# Tuning a minibinder against an SMI1/KNR4 family protein

The starting design is a 77-residue minibinder that rests its second, third and fourth helices against an SMI1/KNR4 family protein from Bacteroidota. All structures and binding outcomes here are computed, not measured.

Target sequence: MKIFKKKKNPDNYYHLPIPNNSIEFFEQIRGLSEKYWNNTDINPEIFGFQIQKGTKWKNGLSENELSDFQTQMKIEFPEDLKNFYRTMNGLDKKGINIFGSNGTEPNFNPIYYSYPENLEQIRENINWIYESNGGKIENIEIPKIFPITGHRFLILDENNQILSMYGDDIIFWSENISKLIGKEIFENIENESDFESNPNFAKSIKFWLPE

Starting design: MTREERLETLLEFIESKLEGMEDEERLRRLTERLLEVAEEVAEDPRIDIHDFLESWGIDPGTAAAIGKFARELMREA

Structure prediction before any mutation:
């Protein structure tokens, strides 16, 4: 089946560092992703929001900003989420969907969220998932969720797994943030197997993905 | 389930979710395109079935329902 499959662009092949939750890993991804975006045009056959050519990350958050972010969200961030935001605080350009909502003109939306600029959108995205699934954000029995990119959410339990959560459509997506961003940003990864997440080993998640 | 059976089942579901859409040719074209997108998603995770549905003017709640149905339909033998 080849109708919608794009030929991989040989100039977009990247060898990424082994995924982990260190500042060093995230700093390397920051540099590699900016290089990739500087050399990659919008693909006219992809539906959805795409990162515009020449996009860069905004500066990572200071410890004071990170503390304020957690207070505003009423969420204690796990260390990997803190390290992500210490290095990468959203993008300096919005994503572009060249088809728009009606297929007539492009529209724009953040792909990665910035503090404080996108705080309201983060809250709205979280609320939509709770409402779509009959959950209350005040219910301490429900693990908290946090959007990383698009509708890919970090689950704030002991495992910190990633789910794709679009309304009531919830599926396992990735083992952690580091594997998520490697797979989501780069079209072609030479060491793709390092970034694979096996859904057979996904751990159950109370309320959101029960066994 | 044959591809033709999947197409008809998907069309029936989409018609039920988009009641009030008057253009039968548009609905048929959407259904055919959606089936192709659902087949491709298994090969390229960067293809977003929900963004595809929204590009046709479908609201997010309805897009969630249709996308979930299409994915589940593709998993049936």
């Amino acid at each position: 089946m080849k109708i919608f499959k794009k030929k991989k662009n040989p100039d977009n092949y990247y060898h990424l560092p082994i995924p982990n939750n260190s500042i060093e890993f995230f700093e390397q991804i920051r540099g590699l992703s900016e290089k990739y975006w500087n050399n990659t045009d919008i693909n006219p056959e992809i539906f959805g929001f795409q990162i515009q050519k020449g996009t860069k990350w905004k500066n990572g958050l200071s410890e004071n900003e990170l503390s304020d972010f957690q207070t505003q969200m009423k969420i204690e961030f796990p260390e990997d989420l803190k390290n992500f935001y210490r290095t990468m605080n959203g993008l300096d350009k919005k994503g572009i969907n060249i088809f728009g909502s009606n297929g007539t003109e492009p529209n724009f939306n953040p792909i990665y969220y910035s503090y404080p600029e996108n705080l309201e959108q983060i809250r709205e995205n979280i609320n939509w998932i709770y409402e779509s699934n009959g959950g209350k954000i005040e219910n301490i029995e429900i693990p908290k969720i946090f959007p990383i990119t698009g509708h890919r959410f970090l689950i704030l339990d002991e495992n910190n797994q990633i789910l794709s959560m679009y309304g009531d459509d919830i599926i396992f997506w990735s083992e952690n943030i580091s594997k998520l961003i490697g797979k989501e940003i780069f079209e072609n990864i030479e060491n793709e197997s390092d970034f694979e997440s096996n859904p057979n080993f996904a751990k159950s998640i109370k309320f959101w993905l029960p066994e | 389930m044959t591809r033709e059976e999947r197409l008809e089942t998907l069309l029936e579901f989409i018609e039920s979710k988009l009641e009030g859409m008057e253009d039968e040719e548009r609905l048929r074209r959407l259904t055919e395109r959606l089936l192709e997108v659902a087949e491709e998603v298994a090969e390229d995770p960067r293809i977003d079935i929900h963004d595809f549905l929204e590009s046709w003017g479908i609201d997010p709640g309805t897009a969630a329902a249709i996308g979930k149905f299409a994915r589940e339909l593709m998993r049936e033998a």

Binder helix 2 lies against target F4. In helix 3, binder F52 meets target F47, while binder H50 and E54 hydrogen-bond to target D169 and Y166, respectively. Helix 4 covers target W128 and Y166, and its R71 forms a salt bridge with target D169. Mutation positions always refer to the binder.

## Design 1

Can a variant with E to V at position 39, E to M at position 40 and G to Q at position 57 out-bind the starting design?

Result: No, it is predicted to fall far short.

Originally, binder E40 touches target F4, and binder G57 makes a backbone hydrogen bond with target S101. The loop may need glycine's flexibility, but the variant cannot be placed reliably, so the cause stays uncertain.

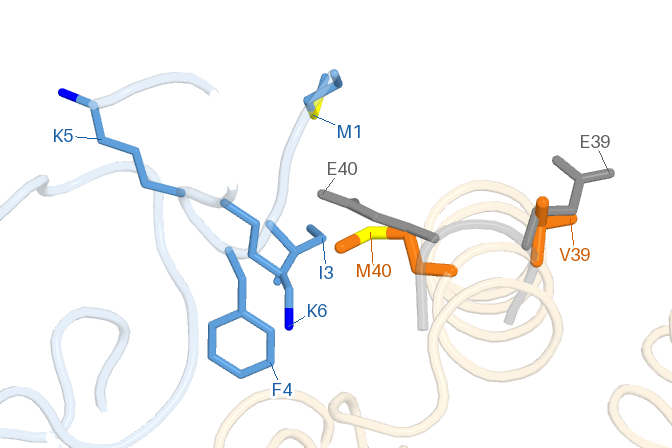
E to M at position 40 and E to V at position 39 near target F4 and K5, with old side chains gray, new ones orange and target residues blue. Throughout, dashed lines are the polar contacts of just the one model drawn; the discussion ignores those that don't recur across predictions.

## Design 2

Do R to Q at position 33, H to Y at position 50 and T to D at position 62 damage the interface?

Result: No, they are predicted to benefit binding, and all three carry forward.

Binder Y50 keeps histidine's contact with target Y166 and hydrogen bond to D169, and also packs against that aspartate. Binder Q33 and F52 settle onto target F4, while binder D62 has no steady partner. The larger ring may fit better, though no mutation is isolated.

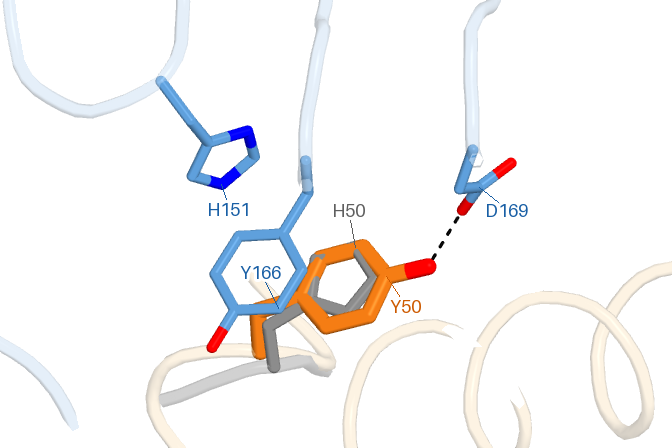
H to Y at position 50 beside target H151, Y166 and D169.

## Design 3

Would I to V at position 47 be worth keeping?

Result: No, predicted binding declines with it.

Binder I47 only grazes target K5, whereas the shorter valine rests on target F4. That added contact does not explain the decline.

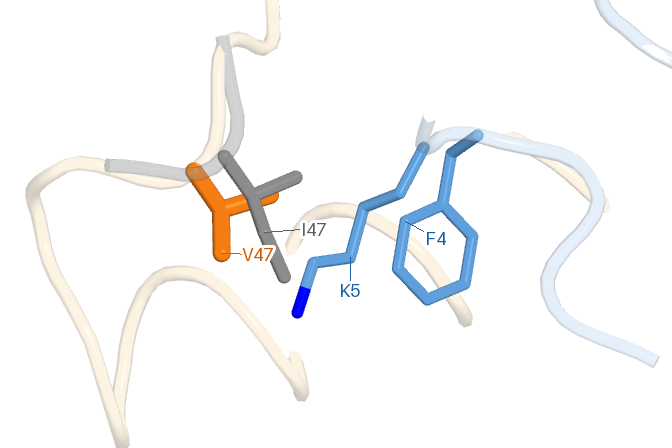
I to V at position 47 near target F4 and K5, with the old binder overlaid on the new pose.

## Design 4

Where do F to V at position 52, S to N at position 55 and K to R at position 68 leave the binder?

Result: Behind the best design so far in predicted binding.

Binder V52 still reaches target F4 and F47, but offers less hydrophobic surface. Binder N55 trades target F99 for a hydrogen bond to N97. Reduced aromatic packing may outweigh the salt bridge from binder R68 to target D168.

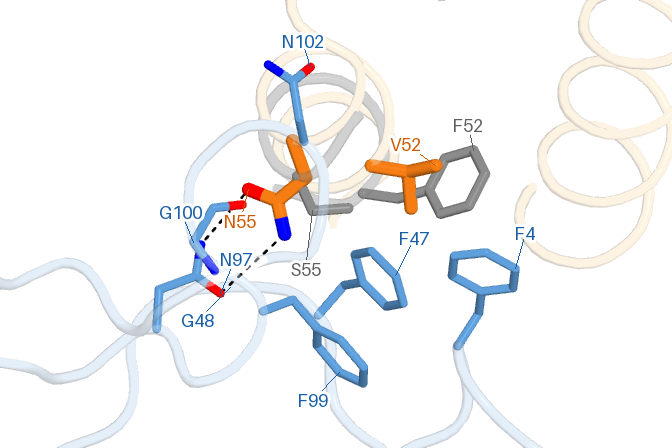
S to N at position 55 and F to V at position 52 among target F4, F47, N97 and F99.

## Design 5

True or false: D to E at position 51, P to M at position 60 and R to D at position 71 make a weaker binder?

Result: True, it is predicted to be much weaker.

Binder E51 loosens from target G48, and binder D71 loses target D169 and I171. Placing a negative charge near that aspartate plausibly costs more than binder M60 gains by reaching target Y166.

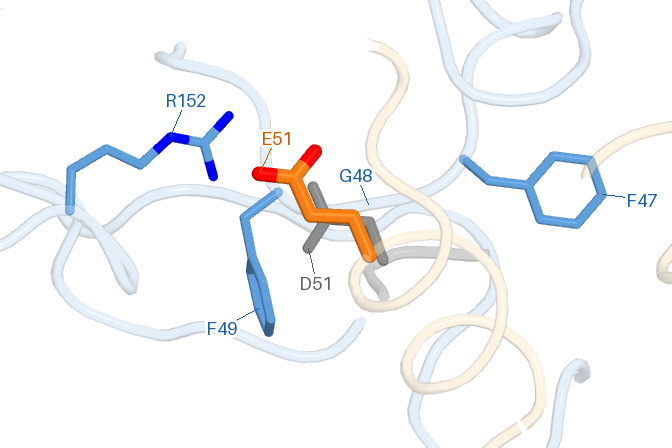
D to E at position 51 near target F47, G48 and R152.

## Design 6

Do P to A at position 45, S to E at position 55 and K to P at position 68 strengthen or weaken the complex?

Result: They weaken the modelled complex.

The binder shifts, and its E55 exchanges target F47 and F99 for G48, N97 and the F49 backbone. Binder P68 still touches target D169, but proline lacks a backbone hydrogen-bond donor and may distort helix 4.

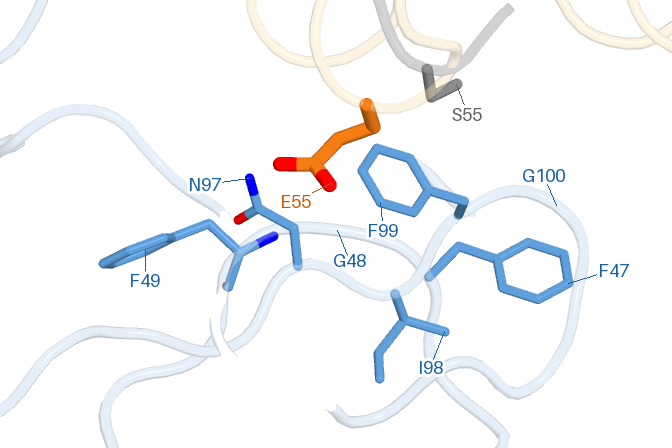
S to E at position 55 among target F47, G48, F49, N97 and F99.

## Design 7

Can a variant with V to I at position 37, E to Y at position 40 and D to H at position 48 out-bind the best design so far?

Result: No, its predicted binding falls short.

Binder I37 stays on target F4. However, position 40 gives up salt bridges to target K2 and K5, as does position 48 to target R152. The replacement hydrogen bonds may not compensate for those charge pairs.

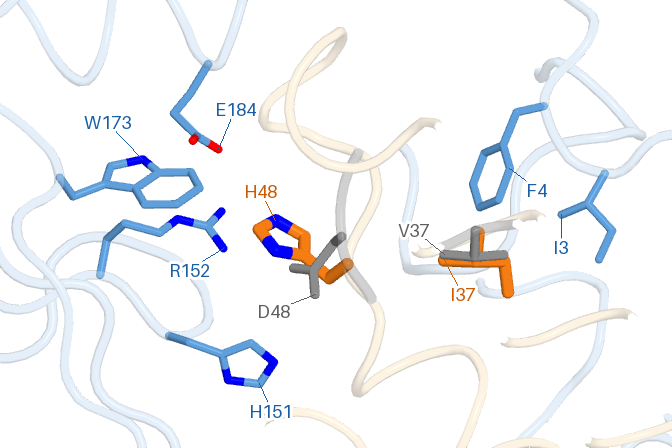
D to H at position 48 and V to I at position 37 with target F4, H151 and R152.

## Design 8

Do E to L at position 36, P to I at position 45 and A to L at position 64 damage the interface?

Result: Yes, binding is expected to suffer.

Binder L36 gains target I3, and position 64 stays on target Y166. Yet the binder moves, losing packing on target G48 and I171. Leucine may be too bulky for alanine's place.

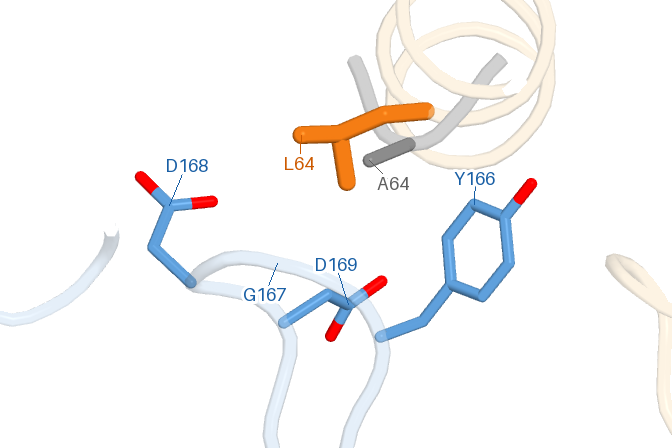
A to L at position 64 beside target Y166 and D169.

## Design 9

Would R to N at position 71 be worth adopting?

Result: No, predicted binding drops sharply.

Arginine pairs with target D169 and lies against I171; the short, neutral asparagine merely brushes the aspartate. This lone mutation shows that the position matters, probably through both charge and reach.

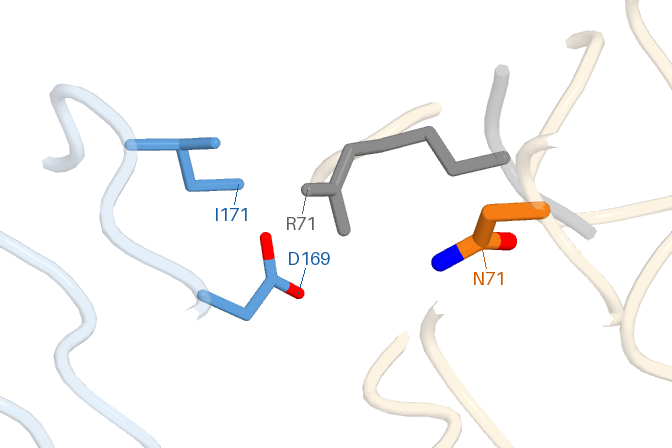
R to N at position 71 with target D169 and I171.

## Design 10

Where does a variant with E to F at position 36, P to W at position 45 and S to I at position 55 stand?

Result: Far behind the best design so far in predicted binding.

Binder W45 gains packing on target F172, W173 and P199. Binder I55 keeps target F47 and swaps F99 for M1 and F49. These contacts do not explain so large a decline.

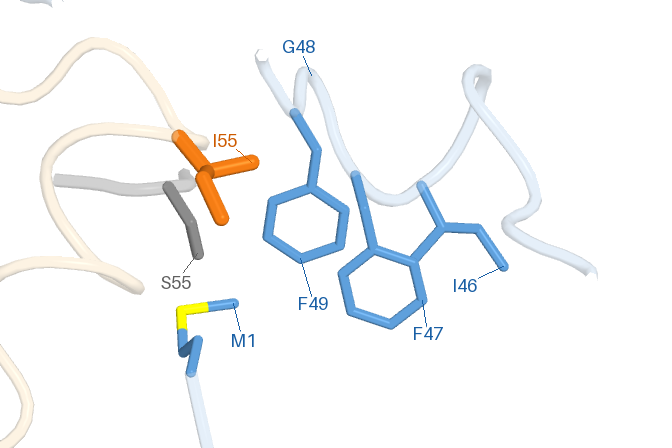
S to I at position 55 near target M1, F47 and F49, with the old binder overlaid on the new pose.

## Design 11

True or false: I to Y at position 47, S to N at position 55 and K to R at position 68 weaken binding?

Result: True, computed binding weakens.

Binder Y47 engages target F4, K5 and K6, and binder R68 forms salt bridges with target D168 and D169. Binder N55 again loses target F99, hinting that serine fits better, although both designs also share the arginine.

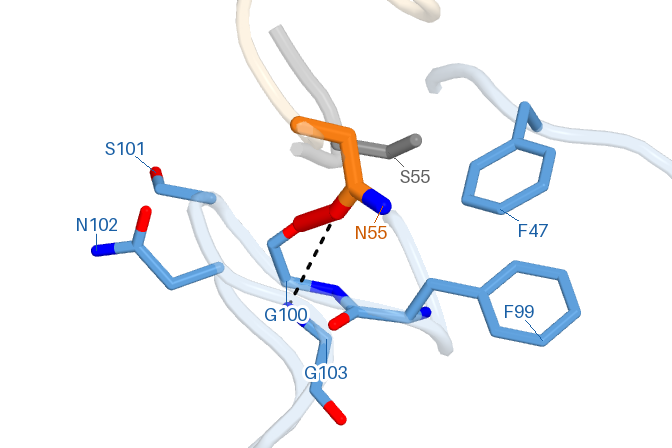
S to N at position 55 near target F47, F99 and G103.

## Design 12

Do F to K at position 52, E to Q at position 54 and S to N at position 55 strengthen or weaken the complex?

Result: They are predicted to weaken it greatly.

The binder shifts and all three positions disengage, giving up packing on target F4, F47 and F99 and a hydrogen bond to Y166. Charged lysine probably suits this aromatic patch poorly.

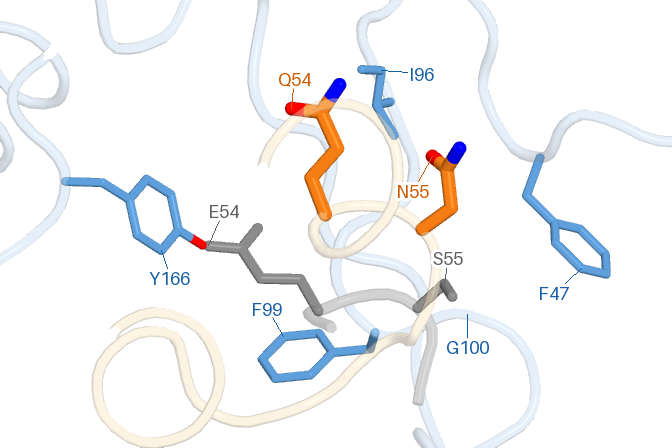
S to N at position 55 and E to Q at position 54 with target F47, F99 and Y166.

## Design 13

Can a variant with R to M at position 71 out-bind the best design so far?

Result: No, it falls short in the prediction.

Methionine loses the salt bridge to target D169 and the packing on I171. The decline is milder than with asparagine, but length apparently cannot replace positive charge.

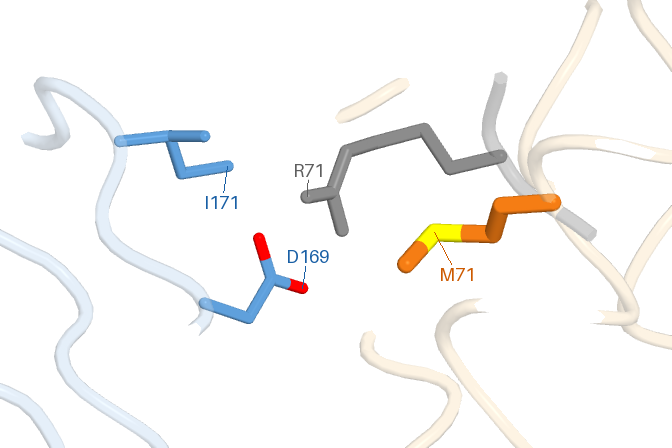
R to M at position 71 with target D169 and I171.

## Design 14

Does R to E at position 29 damage the interface?

Result: No, predicted binding improves, and the mutation carries forward.

Binder R29 has no steady partner, and glutamate only skims target M1. Meanwhile, binder F52 loses target F4 and binder R71 loses target I171. Contacts do not explain the gain; negative charge might suit the target's lysine-rich N-terminus.

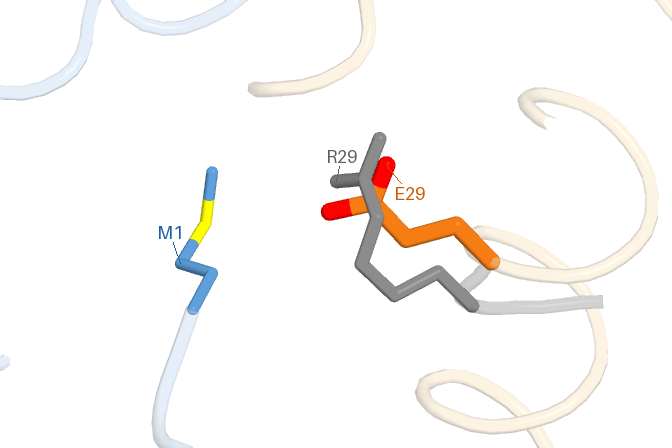
R to E at position 29 near target M1.

## Design 15

Would R to S at position 46, D to Q at position 48 and G to M at position 61 be worth keeping?

Result: No, modelled binding declines with them.

Binder S46 gives up packing on target W173 and K183. Binder Q48 loses the hydrogen bond to target H151 and salt bridge to R152. These losses seem to outweigh binder M61 settling onto target W128 and S132.

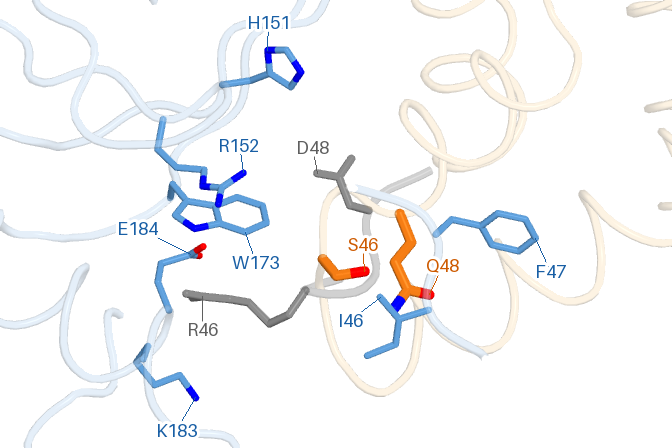
R to S at position 46 and D to Q at position 48 near target H151, R152, W173 and K183.

## Design 16

Where do T to S at position 9, L to Y at position 11 and G to D at position 61 leave the binder?

Result: Ahead of the best design so far in predicted binding, so all three carry forward.

Where glycine has no steady partner, binder D61 hydrogen-bonds to target W128, whose ring NH is a natural donor for a carboxylate. That may explain the gain, though positions 9 and 11 could contribute without lasting target contact.

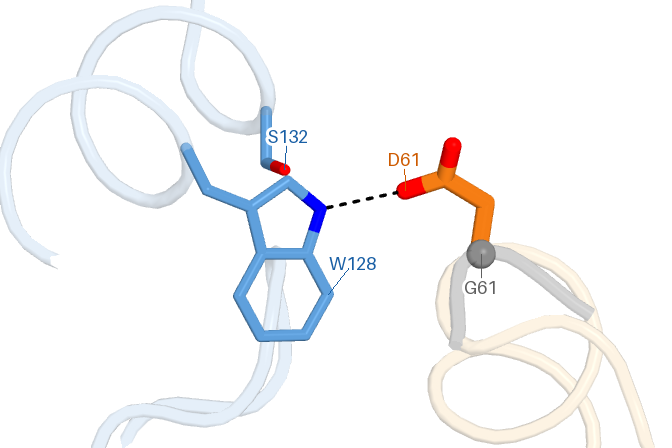
G to D at position 61 beside target W128 and S132.

## Design 17

True or false: Y to H at position 50, D to E at position 51 and K to R at position 68 make a weaker binder?

Result: True, it is predicted to be weaker.

Binder H50 keeps its hydrogen bond to target D169 but no longer packs there. Binder E51 trades target F47 for F49, and binder R68 replaces a salt bridge to target D168 with a backbone hydrogen bond. Together, these conservative swaps seem to loosen the fit.

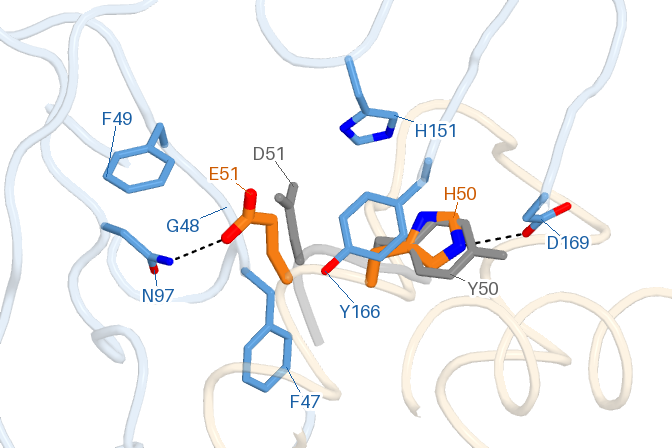
Y to H at position 50 and D to E at position 51 with target F47, F49, Y166 and D169.

## What this target wants

Design 16 is the overall best, with far better predicted binding than the start and a confidently modelled interface.

Final design: MTREERLESLYEFIESKLEGMEDEERLRELTEQLLEVAEEVAEDPRIDIYDFLESWGIDPDDAAAIGKFARELMREA

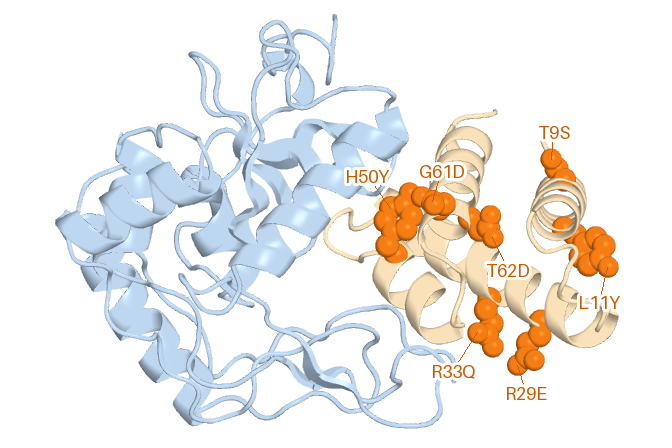
The final complex, with the target pale blue, the binder pale orange and side chains that differ from the start as orange spheres.

The predictions favor complementary charges. The clearest case is binder R71 against target D169, where both neutral replacements fare worse on their own. Grouped mutations also support binder D48 against target H151 and R152, binder K68 beside target D168, and binder D61 as a hydrogen-bond acceptor for target W128. At position 29, glutamate is preferred to arginine.

They also favor aromatic packing flanked by small residues, though this evidence likewise comes from grouped mutations. Binder Y50 lies on target Y166 and D169, and binder F52 on target F4 and F47. Around them, the best design keeps its compact S55, G57 and A64 and its acidic D51 and E54.

The predictions argue against removing these charge pairs, putting proline at position 68 or enlarging the small residues. Added hydrophobic bulk at positions 36 and 45 can create contacts, but no design carrying it improves predicted binding.